Researcher: The target is a DUF2787 domain-containing protein from Gammaproteobacteria.

Target sequence: MSLPILNNDILPLSNELQVRLCASLELCAIPEDAKRIALNFRDTQYYQTGKGPHPIEIHLARDSTACPWHIAVMASFAYPTELSTQMEVQLYFNFRHGWFYQPDIERCDLDQPEVIEPFQSWDKAFVNLLNNKGFNQLTLTVLKTLLP

Starting binder: MSRKYSRAEKRAEVREVLRAYKRNLSSKYPSNEQIQIAFLEAYYILDDDDDDGLDFNERAQELFEELFDLVIKGEFNSPRAKEVFEELEAAIA

This is the structural model for those sequences.
Amino acid sequence: MSLPILNNDILPLSNELQVRLCASLELCAIPEDAKRIALNFRDTQYYQTGKGPHPIEIHLARDSTACPWHIAVMASFAYPTELSTQMEVQLYFNFRHGWFYQPDIERCDLDQPEVIEPFQSWDKAFVNLLNNKGFNQLTLTVLKTLLP
Amino acid sequence: MSRKYSRAEKRAEVREVLRAYKRNLSSKYPSNEQIQIAFLEAYYILDDDDDDGLDFNERAQELFEELFDLVIKGEFNSPRAKEVFEELEAAIA
Repeated sequence: MSLPILNNDILPLSNELQVRLCASLELCAIPEDAKRIALNFRDTQYYQTGKGPHPIEIHLARDSTACPWHIAVMASFAYPTELSTQMEVQLYFNFRHGWFYQPDIERCDLDQPEVIEPFQSWDKAFVNLLNNKGFNQLTLTVLKTLLP
Repeated sequence: MSRKYSRAEKRAEVREVLRAYKRNLSSKYPSNEQIQIAFLEAYYILDDDDDDGLDFNERAQELFEELFDLVIKGEFNSPRAKEVFEELEAAIA
């Protein structure tokens, strides 16, 4: 039995998304001392052509190896124009600090009512991509380790 | 969700962001996504209501804000970004 990813009470994930993220995490080899990890869902063709699903990165964190994972950050990225060579953050939900960010719009608190609809739309789109094999690569990066 | 950050916490965040920046530039496949997430997190920690970021070091604050702008606009690997990074690293030693 794998450790679950806890949902949150500020912007709850849909049940489908939570289940799919837990399944994705189960496929990963997670070092025992990992404190913060990044799961990156991508279509490698998007990096080459600018067409297709936008990459999504999820940061998970835990206080100890005995604790379940909780969601620290969810973000999506896009090339801002056809000529761009670098992606920029498009949507940024920071659950650790309670922030919502979009380009050219001032950061707001994650618990503001106007964040709910964008988040639910994003959640649904992410689930649809996961269900329809929209991503051809999942990577795990260890961002922070627990000290000995 | 409003949190105050100590001067030590702010300094630690900047050091962690610079470490992530340096690690990413050394990577075979630099991840713009991870750098941007790290900088957004640090930027908003520094922009809390009770402090002016790195108020103990005005030069470091100016350098961080310039590096942040470059990173968010996808110019993290430019010659200017590398110059700013080196000056900032020295300023917060």

All structures and binding effects discussed here are computed rather than measured.

The first variant is Glu33→Leu. The binder's glutamate hydrogen-bonds to the target's Tyr47 and rests against Phe77. What happens?

Modeller: The calculation favors it, so it becomes the baseline. Leucine gives up the hydrogen bond but packs against the target's Pro55, Phe77 and Met87. That greasy patch probably suits a hydrocarbon better than a charge.

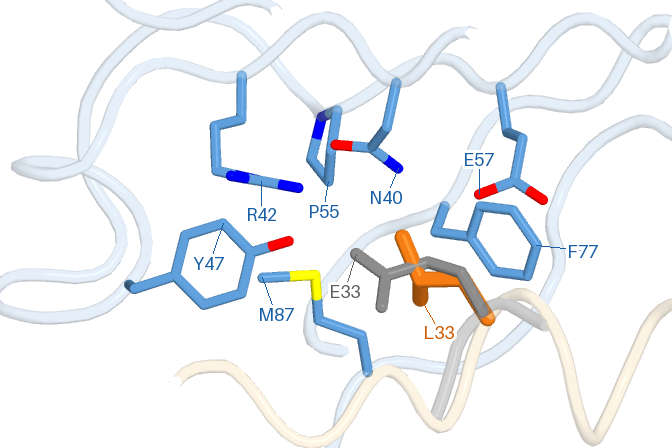
Glu33→Leu near the target's Tyr47, Pro55, Phe77 and Met87, with the old side chain gray, the new one orange and target residues blue. Dashes in these pictures mark polar contacts in a single prediction; the description keeps to bonds found in a majority of the models.

Researcher: What about Ile37→Ala? The isoleucine contacts the target's Glu57, His59, Val73, Ala75, Phe77 and Tyr92.

Modeller: It is predicted to be severely damaging. Only a backbone hydrogen bond to Tyr92 survives. A methyl group presumably leaves most of the pocket empty.

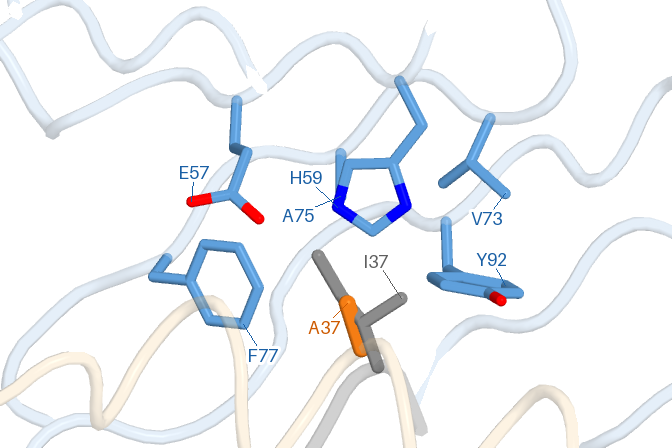
Ile37→Ala among the target's Glu57, His59, Val73, Ala75, Phe77 and Tyr92.

Researcher: The binder's Gln36 hydrogen-bonds to the target backbone at Met87 and Val89, and touches Glu88. How does Gln36→Ser fare?

Modeller: The calculation strongly disfavors it. Serine only grazes the target's Phe77 and Val89. Although polar, it seems too short to reach the backbone groups that glutamine's amide pairs with.

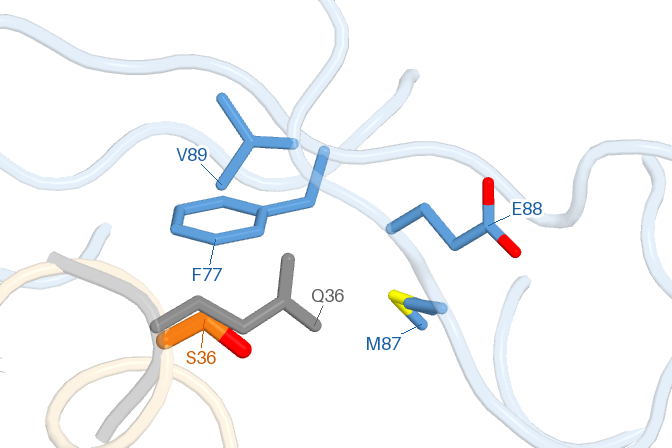
Gln36→Ser beside the target's Phe77, Met87, Glu88 and Val89.

Researcher: And Glu16→Thr, in the first helix, where glutamate lies against the target's Lys144?

Modeller: That is predicted to be damaging. Threonine makes no lasting contact with the target. Losing both reach and negative charge near a lysine is the likely cost.

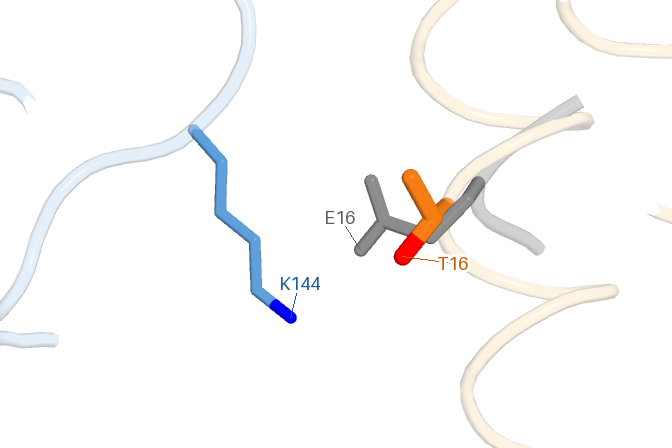
Glu16→Thr with the target's Lys144.

Researcher: Leu40, in the binder's second helix, packs against the target's Val89, Tyr92 and Tyr101. What does Leu40→Ala do?

Modeller: The calculation disfavors it. Alanine touches the target's Tyr92 and Trp99 but loses Val89 and Tyr101, and the binder's Gln36 loses its bond to Val89. The small side chain probably covers too little of this aromatic surface.

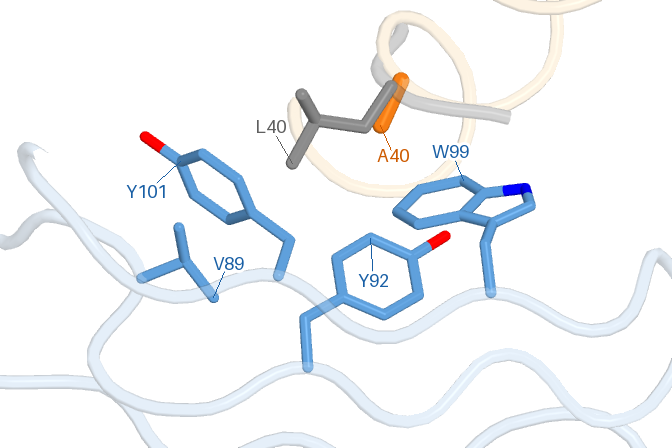
Leu40→Ala with the target's Val89, Tyr92, Trp99 and Tyr101.

Researcher: And Leu40→Trp, starting from the same leucine contacts?

Modeller: This one is predicted to be advantageous and joins Leu33 in the baseline. Tryptophan packs against the target's Tyr92 and Tyr101, where its broad ring may fit better. Elsewhere, the binder's Asp48 gains a salt bridge to the target's Arg107, and its Asn32 and Val71 gain contacts with Gln86.

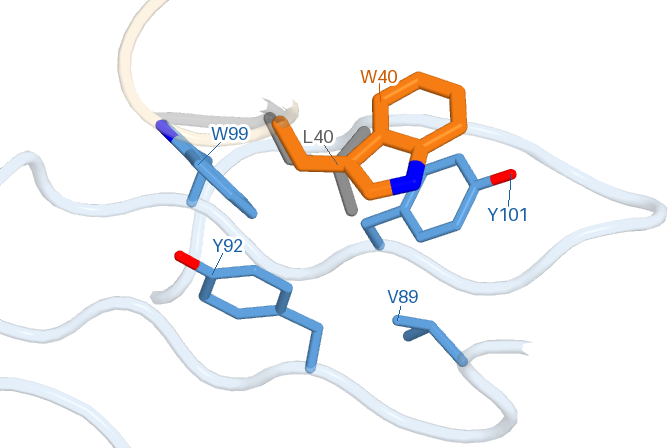
Leu40→Trp with the target's Val89, Tyr92, Trp99 and Tyr101.

Researcher: The binder's Glu13 forms a salt bridge with the target's Arg96. What about Glu13→Asp?

Modeller: It is heavily disfavored by the calculation, although the salt bridge remains, so the local contact doesn't explain it. The binder's Tyr29, Asn32 and Ile37 lose contacts, hinting that the shorter side chain shifts how the binder sits.

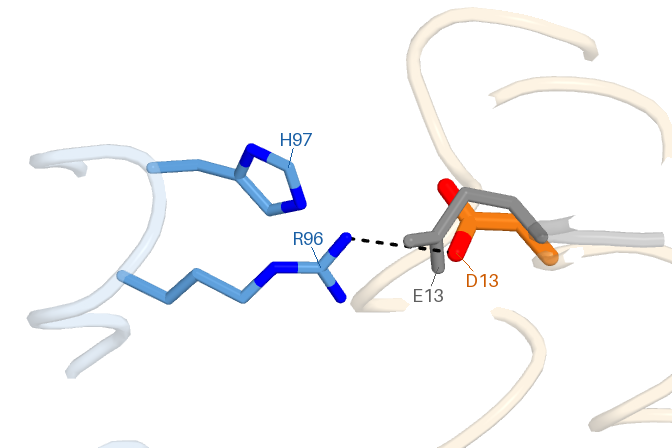
Glu13→Asp beside the target's Arg96 and His97.

Researcher: Next is Glu41→Asp. This glutamate forms salt bridges with the target's Arg36 and Arg96, hydrogen-bonds to Asn94 and touches His97.

Modeller: The prediction is that it is very damaging. Aspartate hydrogen-bonds to the target's Tyr92 and Asn94, but both salt bridges go. With one methylene less, the charge is probably harder to place between the arginines.

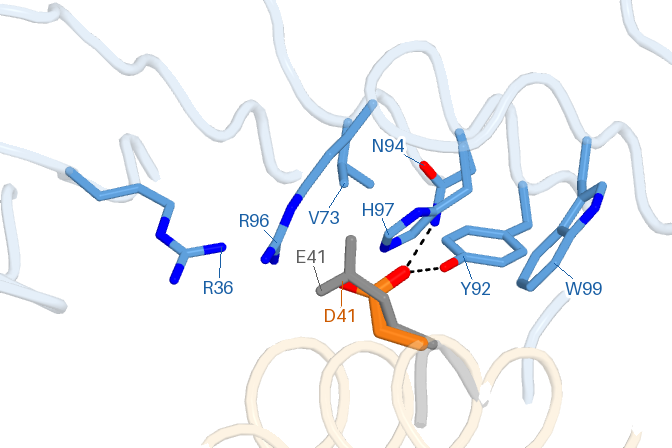
Glu41→Asp with the target's Arg36, Tyr92, Asn94, Arg96 and His97.

Researcher: What of Trp40→Phe/Glu41→Asp? The baseline has tryptophan against the target's Tyr92 and Tyr101, and glutamate bridging those arginines.

Modeller: The pair is strongly disfavored by the calculation. Phenylalanine contacts the target's Val89, Tyr92, Trp99 and Tyr101, while aspartate keeps the bridge to Arg36 but not Arg96. Aspartate alone already carries a large penalty, so phenylalanine's effect is unclear.

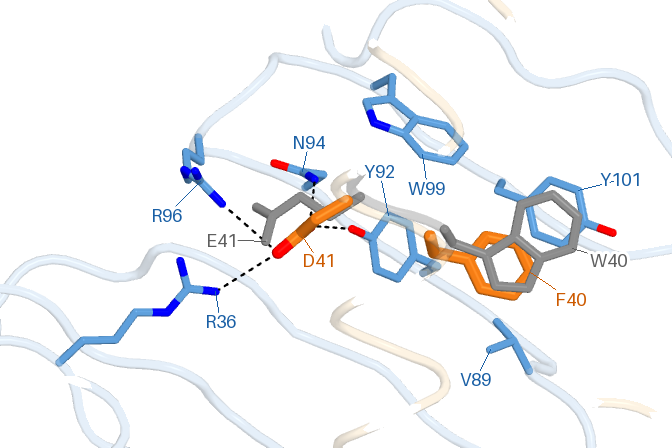
Trp40→Phe/Glu41→Asp with the target's Arg36, Val89, Tyr92, Arg96, Trp99 and Tyr101.

Researcher: How about Pro30→Ala/Glu41→Gly? The loop proline just brushes the target's Asn40, Arg42 and Glu57, and Glu41 has its usual polar network.

Modeller: Together they are predicted to be damaging. Alanine stays peripheral, and glycine only skims the target's Tyr92, Asn94 and Trp99. The lost salt bridges and glycine's poor helix propensity are plausible causes, but the mutations can't be separated.

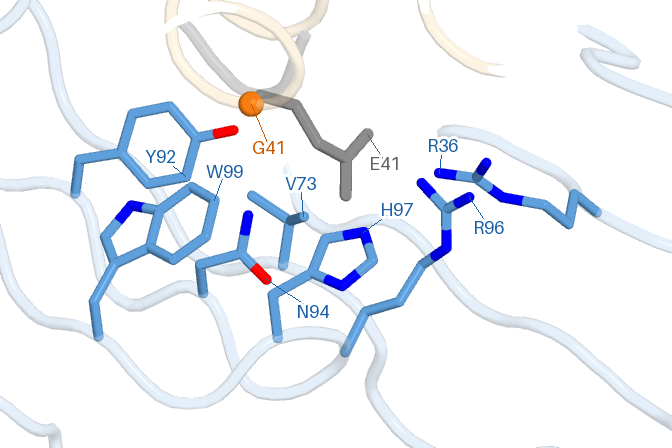
Glu41→Gly with the target's Arg36, Tyr92, Asn94, Arg96 and Trp99.

Researcher: Then comes Ile37→Met/Trp40→Phe, changing the isoleucine in the target's pocket around His59 and Phe77 and the tryptophan on its tyrosines.

Modeller: The calculation disfavors this by a wide margin. Methionine touches the same pocket residues, though the backbone bond to the target's Tyr92 goes, and phenylalanine still meets both tyrosines. Shape may matter more than which residues are touched, but either mutation could be responsible.

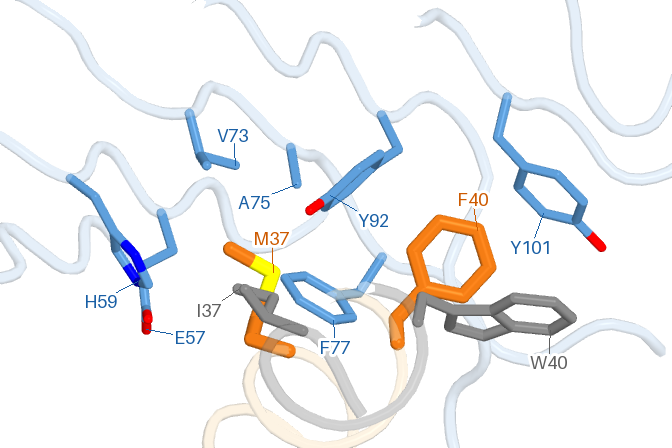
Ile37→Met/Trp40→Phe with the target's Glu57, His59, Phe77, Tyr92 and Tyr101.

Researcher: In the binder's third helix, the backbone of Val71 hydrogen-bonds to the target's Gln86. What does Val71→Tyr do?

Modeller: It is predicted to be highly damaging. Tyrosine keeps that bond and adds packing on Gln86, but the binder's Asn32 loses its own bond to Gln86, and Ile37 loses contacts with the target's Ala75 and Tyr92. The bulky ring may nudge the second helix out of place.

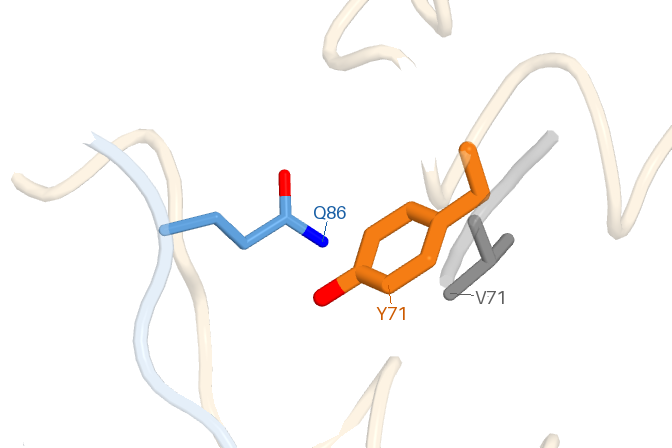
Val71→Tyr beside the target's Gln86.

Researcher: What about Ala12→Glu/Ala38→Phe? Neither alanine touches the target consistently.

Modeller: The calculation favors the pair, and both enter the baseline. Glu12 makes no steady contact, while Phe38 packs against the target's Arg36, His59 and Leu143. The binder's Gln34 trades the target's Thr141 for Leu143. Covering unused surface with a ring is a plausible gain, though neither mutation appears alone.

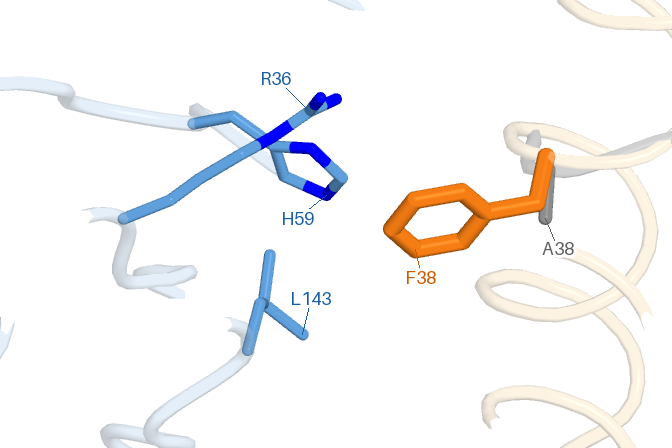
Ala38→Phe with the target's Arg36, His59 and Leu143.

Researcher: How does Glu41→Asp fare on this baseline, where the glutamate still bridges the target's Arg36 and Arg96 and bonds to Asn94?

Modeller: Again it is predicted to be damaging, though less severely. This time aspartate keeps both salt bridges and the Asn94 bond, but the binder's Gln34 loses its hold on the target's Glu57. Perhaps the shorter side chain reaches its partners only at a cost to the fit elsewhere.

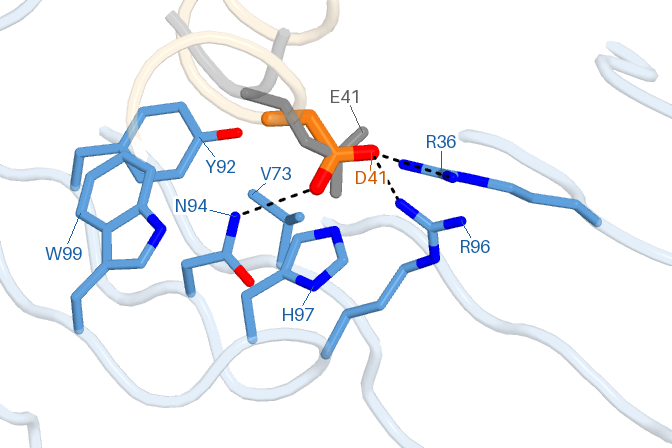
Glu41→Asp with the target's Arg36, Tyr92, Asn94, Arg96 and His97.

Researcher: And Tyr5→Arg/Tyr44→Ile? The binder's Tyr5 packs on and hydrogen-bonds to the target's His97, while its Tyr44 lies against Trp99, Tyr101 and Arg107.

Modeller: That combination is sharply disfavored by the calculation. Arginine keeps the hydrogen bond to His97 without the packing, and isoleucine loses Tyr101. Removing the flat rings probably loosens the fit, though their shares are unknown.

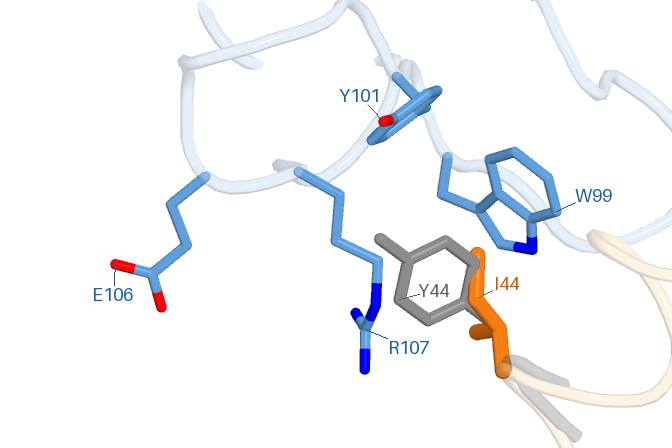
Tyr44→Ile with the target's Trp99, Tyr101, Glu106 and Arg107.

Researcher: What about Trp40→Met? Here the tryptophan contacts the target's Val89, Tyr92 and Tyr101.

Modeller: The calculation disfavors it, so tryptophan stays. Methionine keeps those partners and adds the target's Trp99, so the contacts alone don't explain the result. A flexible chain may simply fit less snugly than a broad, rigid ring.

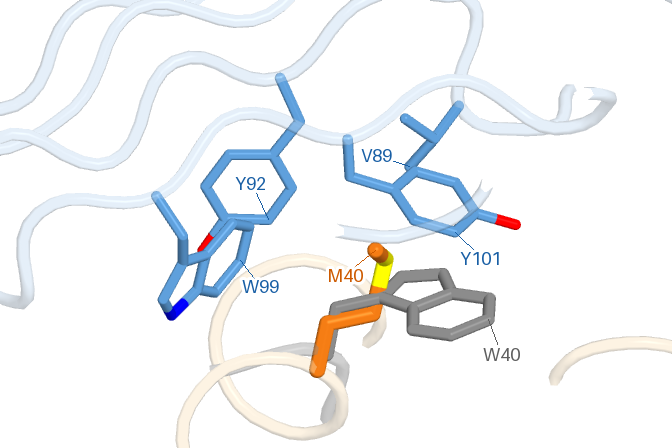
Trp40→Met with the target's Val89, Tyr92, Trp99 and Tyr101.

Researcher: Which design is best overall?

Modeller: The one carrying Ala12→Glu/Glu33→Leu/Ala38→Phe/Leu40→Trp. The calculation favors it greatly over the start, and its interface is predicted with confidence.

Final binder: MSRKYSRAEKREEVREVLRAYKRNLSSKYPSNLQIQIFFWEAYYILDDDDDDGLDFNERAQELFEELFDLVIKGEFNSPRAKEVFEELEAAIA

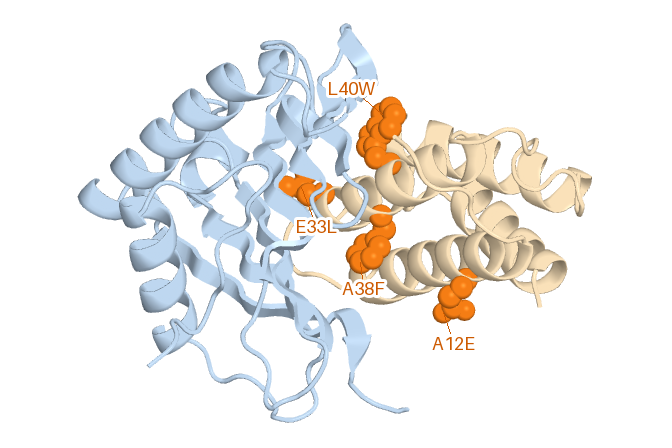
The final complex, with the target pale blue, the binder pale orange and side chains that differ from the start as orange spheres.

Researcher: What does this target want from a binder?

Modeller: The predictions favor a second helix that lays well-fitting nonpolar side chains across the target's strands. That means binder Leu33 on the target's Pro55, Phe77 and Met87, Ile37 in the pocket by His59 and Val73, and Trp40 against Tyr92 and Tyr101. Binder Phe38 near the target's Leu143, and Tyr5 and Tyr44 along the patch from His97 to Tyr101, also appear useful, though that evidence comes from paired mutations.

They also favor long polar side chains on the binder: Gln36 for the target's backbone, Glu41 for its Arg36 and Arg96, and Glu13 and Glu16 for its Arg96 and Lys144. They disfavor shortening any of these, even with the charge kept, shrinking positions 37 or 40, and putting a bulky tyrosine at 71.